Biochemist: The target is a helix-turn-helix domain protein from Frankiaceae, and the binder is a 79-residue minibinder.

Target: MAVSTAWLRAESRRLRALGWSYRRIALEWQRRYRLNARVAFRLAHGWTQEEAARRWNARWPGDDALKTGKSFSYWEVWPARGGRAPSTRTLHRLAELYLCRPGDLLDGDDFGRLDTGRDEAVRGHASARGHEAAPARSGRLIHAPREHRAGPATSGGDCDPCVGHPARRSSRHPV

Starting binder: MSRDDRLPYSILITYDLRTGEARYAILPDDPDEAAAASPAAARLLETRVYPDGLVEMTVRSVENLRQAIRLVRRLRRLR

Computed backbone of the complex, before any changes:
Amino acid sequence: MAVSTAWLRAESRRLRALGWSYRRIALEWQRRYRLNARVAFRLAHGWTQEEAARRWNARWPGDDALKTGKSFSYWEVWPARGGRAPSTRTLHRLAELYLCRPGDLLDGDDFGRLDTGRDEAVRGHASARGHEAAPARSGRLIHAPREHRAGPATSGGDCDPCVGHPARRSSRHPV
Amino acid sequence: MSRDDRLPYSILITYDLRTGEARYAILPDDPDEAAAASPAAARLLETRVYPDGLVEMTVRSVENLRQAIRLVRRLRRLR
């Protein structure tokens, strides 16, 4: 079943009122809709990307640069193309905002990929498809699932209806 | 991508006391915080313990991705 992010935020608020933890809600959204953890936790709090950014800026007002909904979009698109990996500091702050652990915000594929070999290393083989020149080797490619398709193409991080269900009927949520 | 070669990295390690599972992630570090400590002293290790039996450790200020990968491989051997 396809649903909108607006519906998921509203449903998350309803589940919270029924006593569900943020983590339980986020895990359910990850399981049910295949959302990555950073999206699922934000939705479990009932926040748009813009709302999450406002809470970040309120929590850490001394930062040099304000975060925007686009900042959150970049972190949520990662590791897909056009995303941006959160720094360790960013990940810890997200965990603080979402009341979870930093590891909760990383999907399992982000862990361990380094040891499964160099499947992601093929990007360094530009010169010889199937040839494994030592270069590029390994090291860099682990970070680069190449999620770095910055910017413009990622404007749809939160904005578009998630998974495609038109949220035409707000009366549809269980309230 | 010369910037990626110069950006410091952090290694996030989670250890689940209930299962004994250790997991590792390599993430970009925050360059502003990475410069604060004594750079010659080695990488900072920060530890956080969560009530549900998860121990989280972070190795900061790893100079580049190649070194981060080498460090993760070495850490896995020690277990």
């Amino acid at each position: 079943m396809a649903v909108s992010t607006a519906w998921l935020r509203a449903e998350s608020r309803r589940l919270r009122a029924l006593g569900w933890s943020y983590r339980r809600i986020a895990l359910e959204w990850q399981r049910r809709y295949r959302l990555n953890a950073r999206v699922a936790f934000r939705l479990a709090h009932g926040w748009t990307q813009e709302e999450a950014a406002r809470r970040w800026n309120a929590r850490w007002p001394g930062d040099d640069a304000l975060k925007t909904g686009k900042s959150f979009s970049y972190w949520e698109v990662w590791p897909a193309r056009g995303g941006r990996a959160p720094s360790t500091r960013t990940l810890h702050r997200l965990a603080e905002l979402y009341l979870c652990r930093p590891g909760d915000l990383l999907d399992g594929d982000d862990f361990g990929r380094l040891d499964t070999g160099r499947d992601e290393a093929v990007r360094g083989h530009a010169s010889a498809r199937g040839h494994e020149a030592a270069p590029a080797r390994s090291g860099r490619l682990i970070h680069a699932p190449r999620e770095h398709r910055a910017g413009p193409a990622t404007s749809g991080g939160d904005c578009d209806p998630c998974v495609g269900h038109p949220a035409r009927r707000s009366s549809r949520h269980p309230v | 991508m010369s910037r990626d070669d110069r950006l410091p990295y952090s290694i996030l390690i989670t250890y689940d006391l209930r299962t004994g599972e250790a997991r590792y992630a390599i993430l970009p570090d925050d360059p502003d915080e990475a410069a604060a400590a004594s750079p010659a002293a080695a990488r900072l290790l920060e530890t956080r313990v969560y009530p549900d039996g998860l121990v989280e450790m972070t190795v900061r200020s790893v100079e580049n991705l190649r070194q981060a990968i080498r460090l993760v491989r070495r850490l896995r051997r020690l277990r």

Where is the site?

Structural biologist: Mainly along target residues 85–92 and 101–114, which mix helix and loop. Every structure and binding effect here is computed, not measured.

Biochemist: Take R23V+Y50D. Binder Arg23 rests on target Phe111, and Tyr50 on target Arg101 and Pro102. How does affinity change against the starting baseline?

Structural biologist: It is predicted to fall. No reliable pose emerges, though both shorter side chains plausibly give up contact surface.

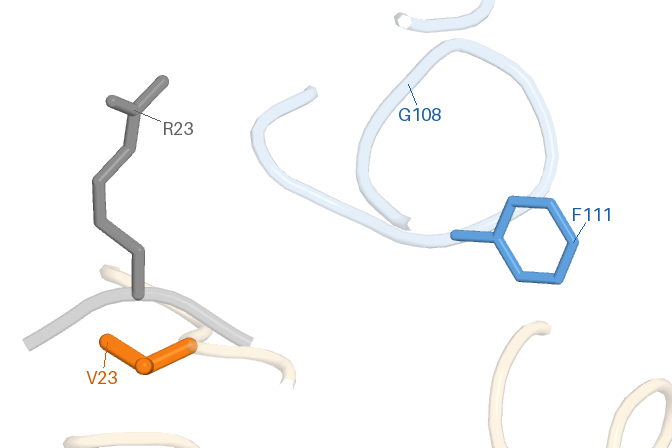
R23V near target Gly108 and Phe111, with the old side chain gray, the new orange and target residues blue. Dashes in these pictures mark polar contacts in a single prediction; the description keeps to bonds found in a majority of the models.

Biochemist: Would L27K+R66Q bind better or worse? Binder Leu27 meets target Trp78; Arg66 has no lasting contact.

Structural biologist: Worse, by prediction, with an uncertain pose. Charged lysine may be a poor substitute for leucine against an aromatic ring.

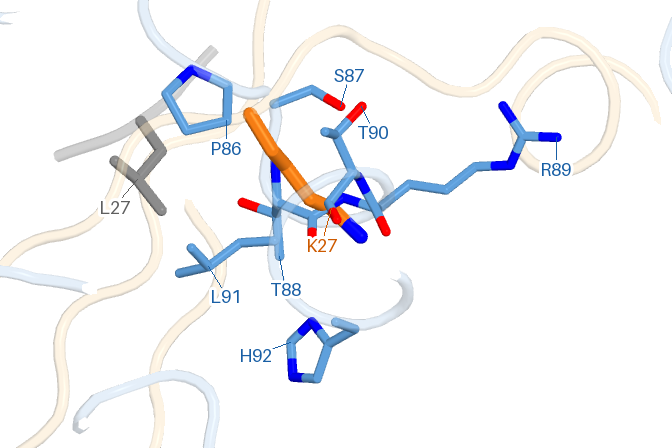
L27K overlaid on the earlier pose, beside target residues Pro86 through His92.

Biochemist: How would D30L+Y50H fare? Binder Asp30 lies against target Arg89, and Tyr50 against target Arg101 and Pro102.

Structural biologist: Likely on par with the baseline, which stays. The model cannot place this design dependably, so contacts offer no explanation.

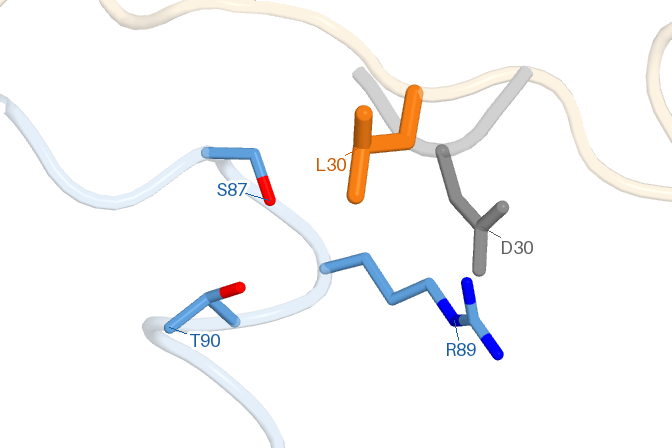
D30L near target Ser87, Arg89 and Thr90.

Biochemist: Should D30L+R76E be avoided? Besides changing Asp30, it replaces binder Arg76, which forms a salt bridge with target Asp115.

Structural biologist: Not necessarily; it is predicted neutral. The binder shifts, Leu30 meets target Ser87, and Glu76 has no stable partner. That bridge seems dispensable.

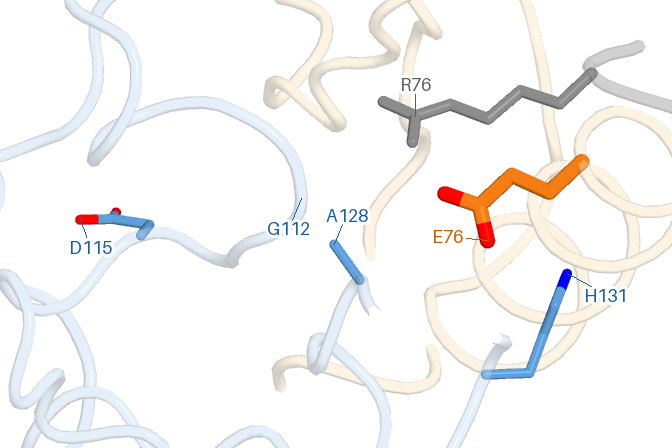
R76E with target Gly112, Asp115, Ala128 and His131.

Biochemist: Is L12V+I69A better, worse or a tie? Binder Leu12 contacts target Leu106, while Ile69 grazes target Leu114.

Structural biologist: Predicted worse, without a trustworthy pose. Trimming two hydrophobic side chains could loosen the interface or the binder's own core.

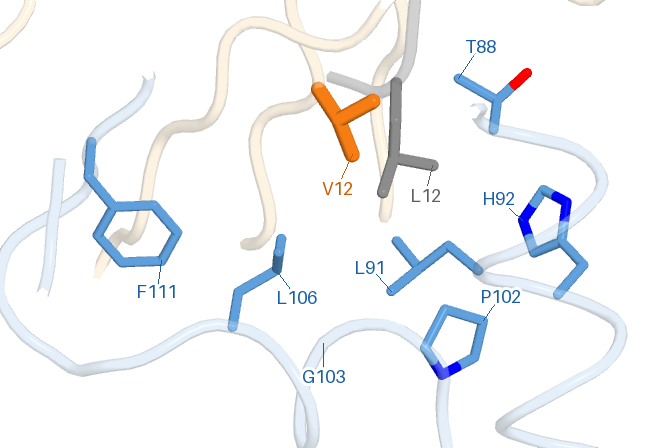
L12V among target residues including Leu91, Pro102 and Leu106.

Biochemist: What does P31E+L54I do to affinity? Binder Pro31 makes no regular contact; Leu54 touches target Arg101.

Structural biologist: It is predicted to rise, making this the baseline. Glu31 remains unengaged, Ile54 keeps Arg101, and the shifted binder loses its Arg76 salt bridge. The contacts don't explain the gain.

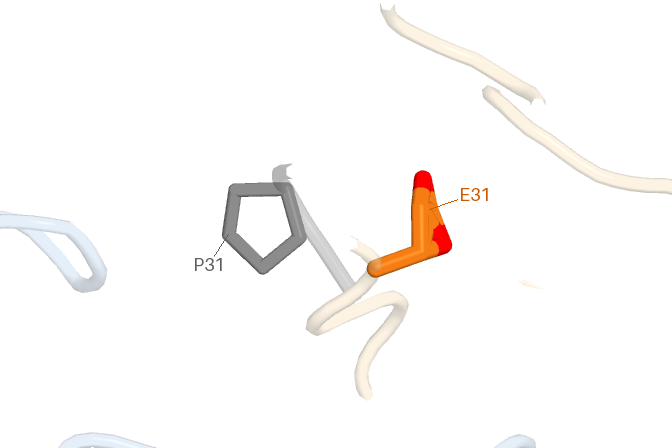
P31E, with the old binder overlaid on the new pose and no target residue close enough to draw.

Biochemist: Would L27F+V72Q bind better or worse? Binder Leu27 meets target Trp78; Val72 currently has no consistent contact.

Structural biologist: Far worse, the prediction says, and the pose is unresolved. Phenylalanine may be too bulky, or polar glutamine may unsettle the binder's second helix.

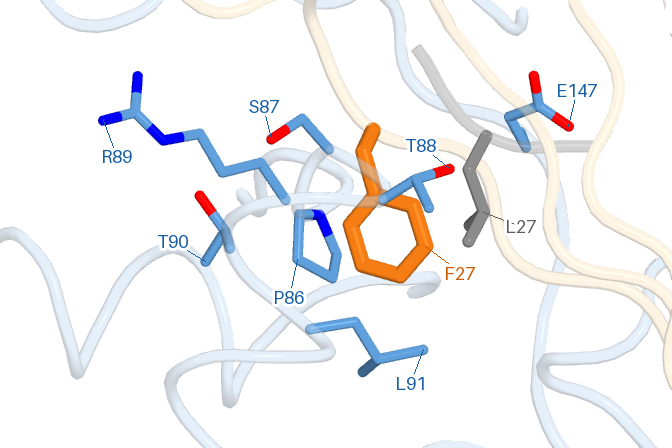
L27F overlaid on the earlier pose, near target Pro86 through Leu91 and Glu147.

Biochemist: How would T14V fare? Binder Thr14, in the first strand, just brushes target Gly103.

Structural biologist: Likely better, and it joins the baseline. Val14 still only brushes Gly103, but the binder shifts, bringing Leu12 against target Leu106 and Leu27 against target Leu91. Swapping a hydroxyl for a methyl probably suits these nonpolar surroundings.

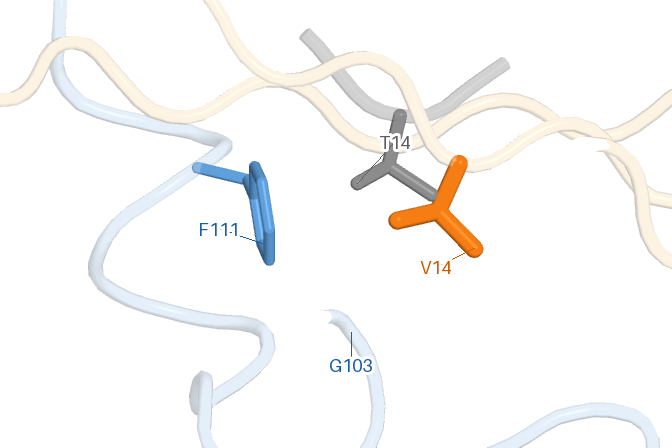
T14V with target Gly103 and Phe111.

Biochemist: Should A42R+V49E be avoided? Neither binder residue holds a target contact.

Structural biologist: Not necessarily; predicted binding is similar, so the baseline stands. Neither new charge finds a target partner, and contacts gained elsewhere may offset those lost.

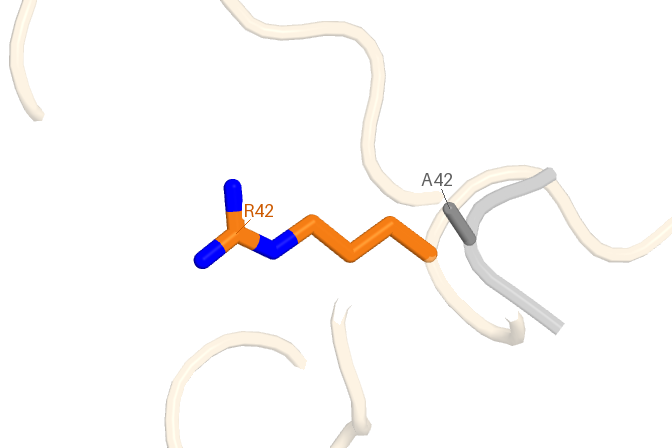
A42R, with the old binder overlaid on the new pose and no target residue close enough to draw.

Biochemist: Better, worse or tie for A37S+R76T? Binder Ala37 is unengaged, and Arg76 is again bridging to target Asp115.

Structural biologist: Predicted better, and both replacements enter the baseline. Ser37 stays unengaged, while Thr76 settles against target Leu114. Binder Val14 reaches target Phe111, and Ser10 and Tyr24 gain hydrogen bonds to the backbone of target Thr88 and Gly112, though other contacts go. A shorter side chain at 76 may permit this seating.

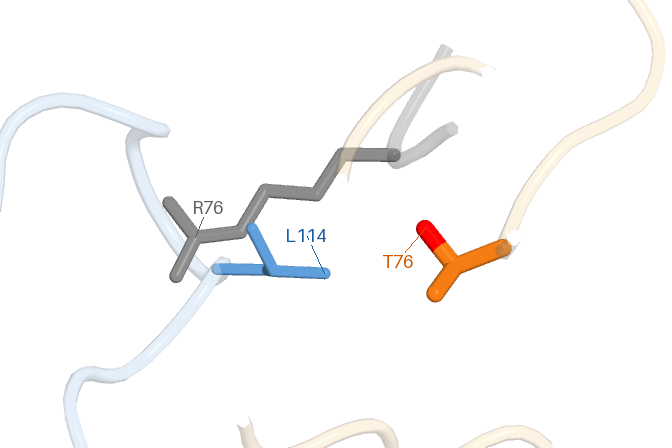
R76T near target Leu114, with the old binder overlaid on the new pose.

Biochemist: How does V62A change affinity? Binder Val62 sits in a loop without steady target contact.

Structural biologist: It probably lowers it, by prediction. Ala62 is also unengaged, but the binder moves and Ser10 loses its bond to target Thr88's backbone. Valine may support the binder's shape.

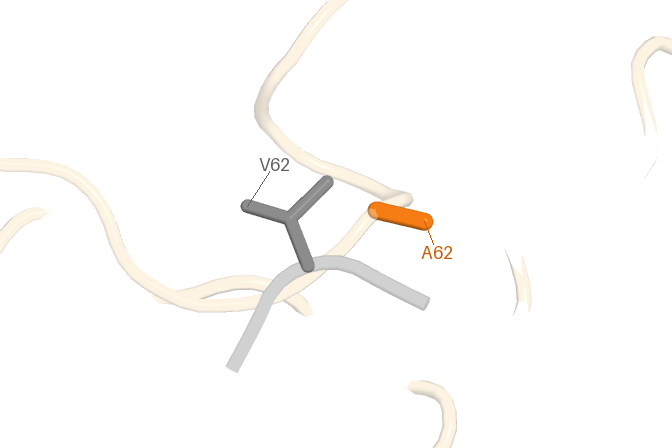
V62A, with no target residue close enough to draw.

Biochemist: Would S10I+V72W bind better or worse? Binder Ser10 hydrogen-bonds to target Thr88, including its backbone; Val72 touches target Leu114.

Structural biologist: Far worse, as modelled. Ile10 touches Thr88 but has no hydroxyl for bonding, Trp72 meets target Thr116 instead, and binder Leu27 leaves target Trp78. Lost bonds, added bulk or both could be responsible.

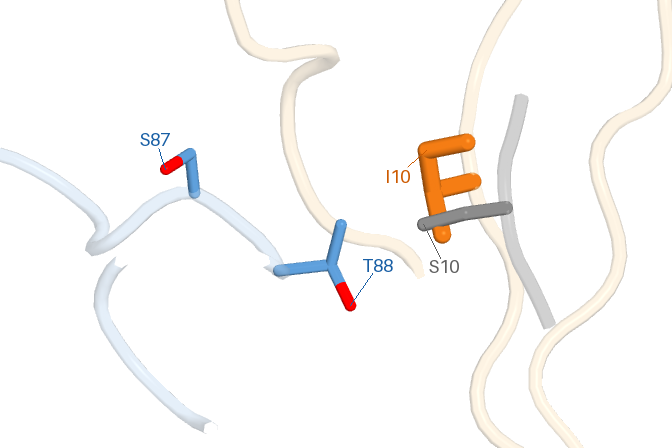
S10I with target Ser87 and Thr88.

Biochemist: How would A41S+T76R fare? Binder Ala41 makes no lasting contact; Thr76 rests against target Leu114.

Structural biologist: Likely worse than the baseline. Ser41 is unengaged and Arg76 regains target Asp115, but binder Ser10 loses its bond to target Thr88's backbone and Val14 leaves target Phe111. The bridge may favor a poorer seating.

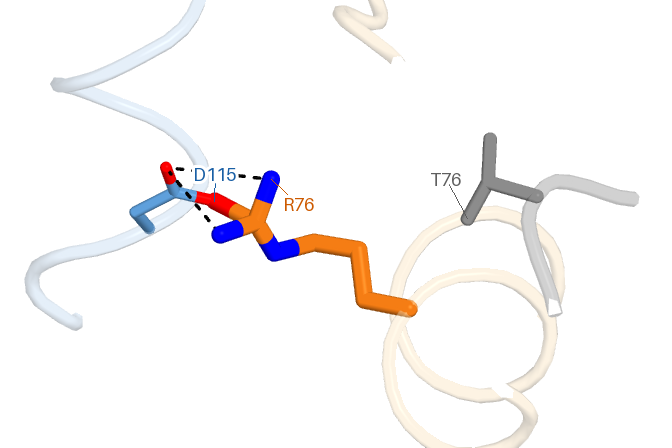
T76R near target Asp115, with the old binder overlaid on the new pose.

Biochemist: Should A41S+N64A be avoided? Neither binder loop residue engages the target.

Structural biologist: Not necessarily; it is a predicted tie. Both remain unengaged. Binder Ser10 loses its hydrogen bonds, perhaps offset by Ile13 and Ala22 reaching target Leu114. This suggests Arg76, more than Ser41, hurt the previous design.

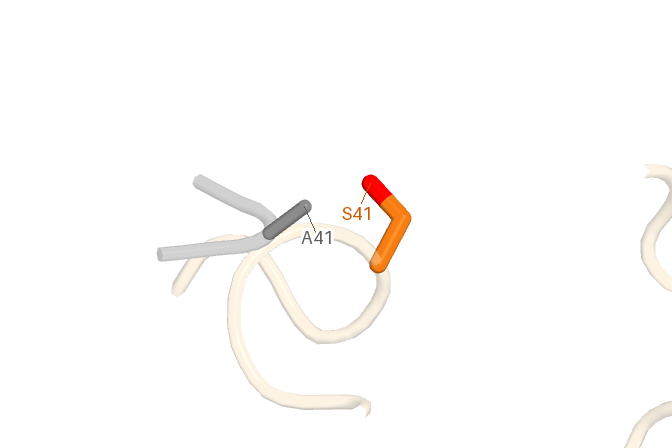
A41S, with the old binder overlaid on the new pose and no target residue close enough to draw.

Biochemist: Better, worse or tie for Y9M+D52L? Binder Tyr9 hydrogen-bonds to target His125, and Asp52 pairs with target Arg101.

Structural biologist: A predicted tie, leaving the baseline unchanged. Both contacts vanish, but binder Glu56 takes over the Arg101 salt bridge, possibly compensating.

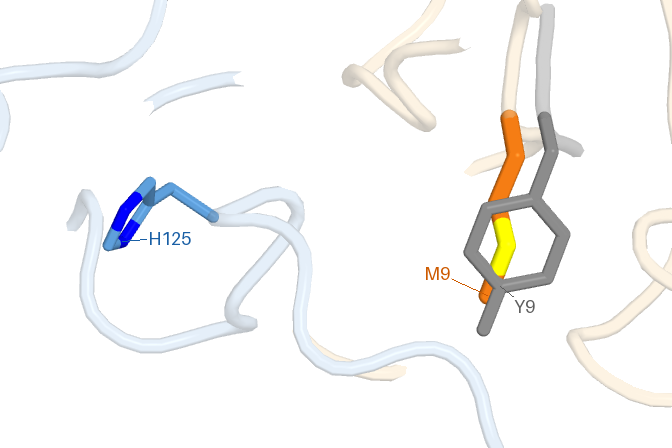
Y9M with target His125.

Biochemist: What does L78A do to affinity? Binder Leu78, near the chain's end, has no regular target contact.

Structural biologist: It is predicted to leave it unchanged. The pose shifts, but Ala78 is equally uninvolved.

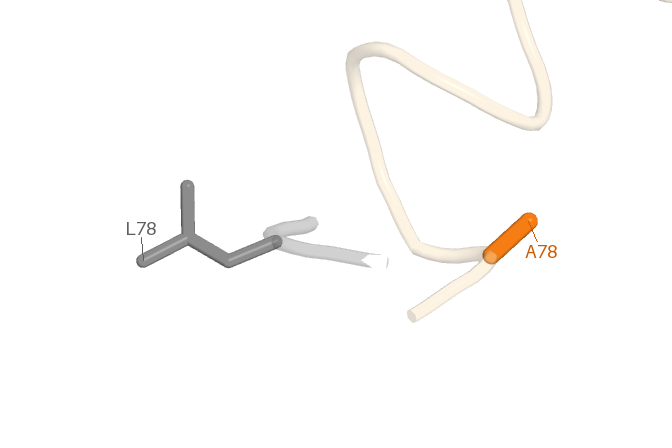
L78A, with the old binder overlaid on the new pose and no target residue close enough to draw.

Biochemist: Would L12I+P28E bind better or worse? Binder Leu12 touches target Pro102; Pro28 nestles against target Ala85 and Pro86.

Structural biologist: Worse, by prediction. Ile12 keeps Pro102, but Glu28 only skims target Ser87, and binder Ser10 and Asp30 lose contacts. Proline's rigid, nonpolar ring may fit this loop better.

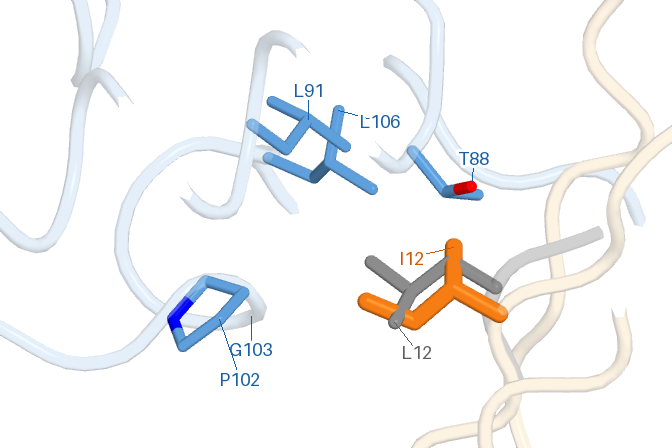
L12I among target residues including Pro102 and Leu106, with the old binder overlaid on the new pose.

Biochemist: Which design is best overall?

Structural biologist: The one carrying T14V+P31E+A37S+L54I+R76T, predicted to bind far better than the start, with a confidently modelled interface.

Final binder: MSRDDRLPYSILIVYDLRTGEARYAILPDDEDEAAASSPAAARLLETRVYPDGIVEMTVRSVENLRQAIRLVRRLTRLR

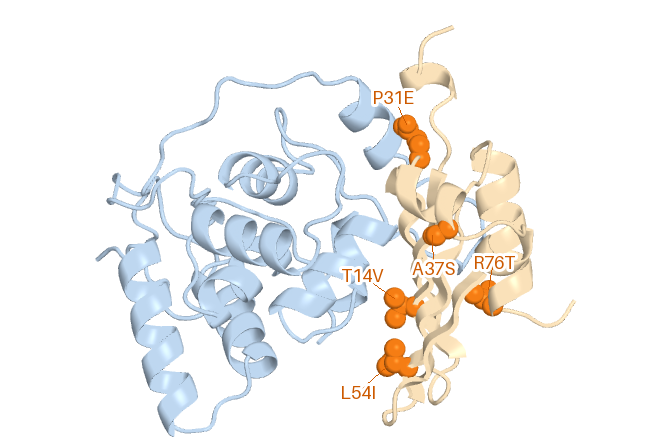
The final complex, with the target pale blue, the binder pale orange and side chains differing from the start as orange spheres.

Biochemist: So what does this target want?

Structural biologist: The predictions favor nonpolar contacts from the binder's strands: Val14 at target Phe111, Leu12 at target Pro102, Leu27 at target Trp78, and Pro28 at target Ala85 and Pro86. They favor compact binder residues, Val72 and Thr76, at target Leu114. Binder Ser10 supplies a hydroxyl to target Thr88, Tyr24 makes a backbone bond to target Gly112, and acidic Glu33 and Asp52 pair with target Arg89 and Arg101, though Asp52 seems replaceable.

They disfavor trimming binder Val62. More tentatively, since these replacements came in pairs, they argue against isoleucine at binder position 10, beta-branching at 12, lysine or phenylalanine at 27, glutamate at 28, glutamine or tryptophan at 72, and arginine at 76, despite its salt bridge.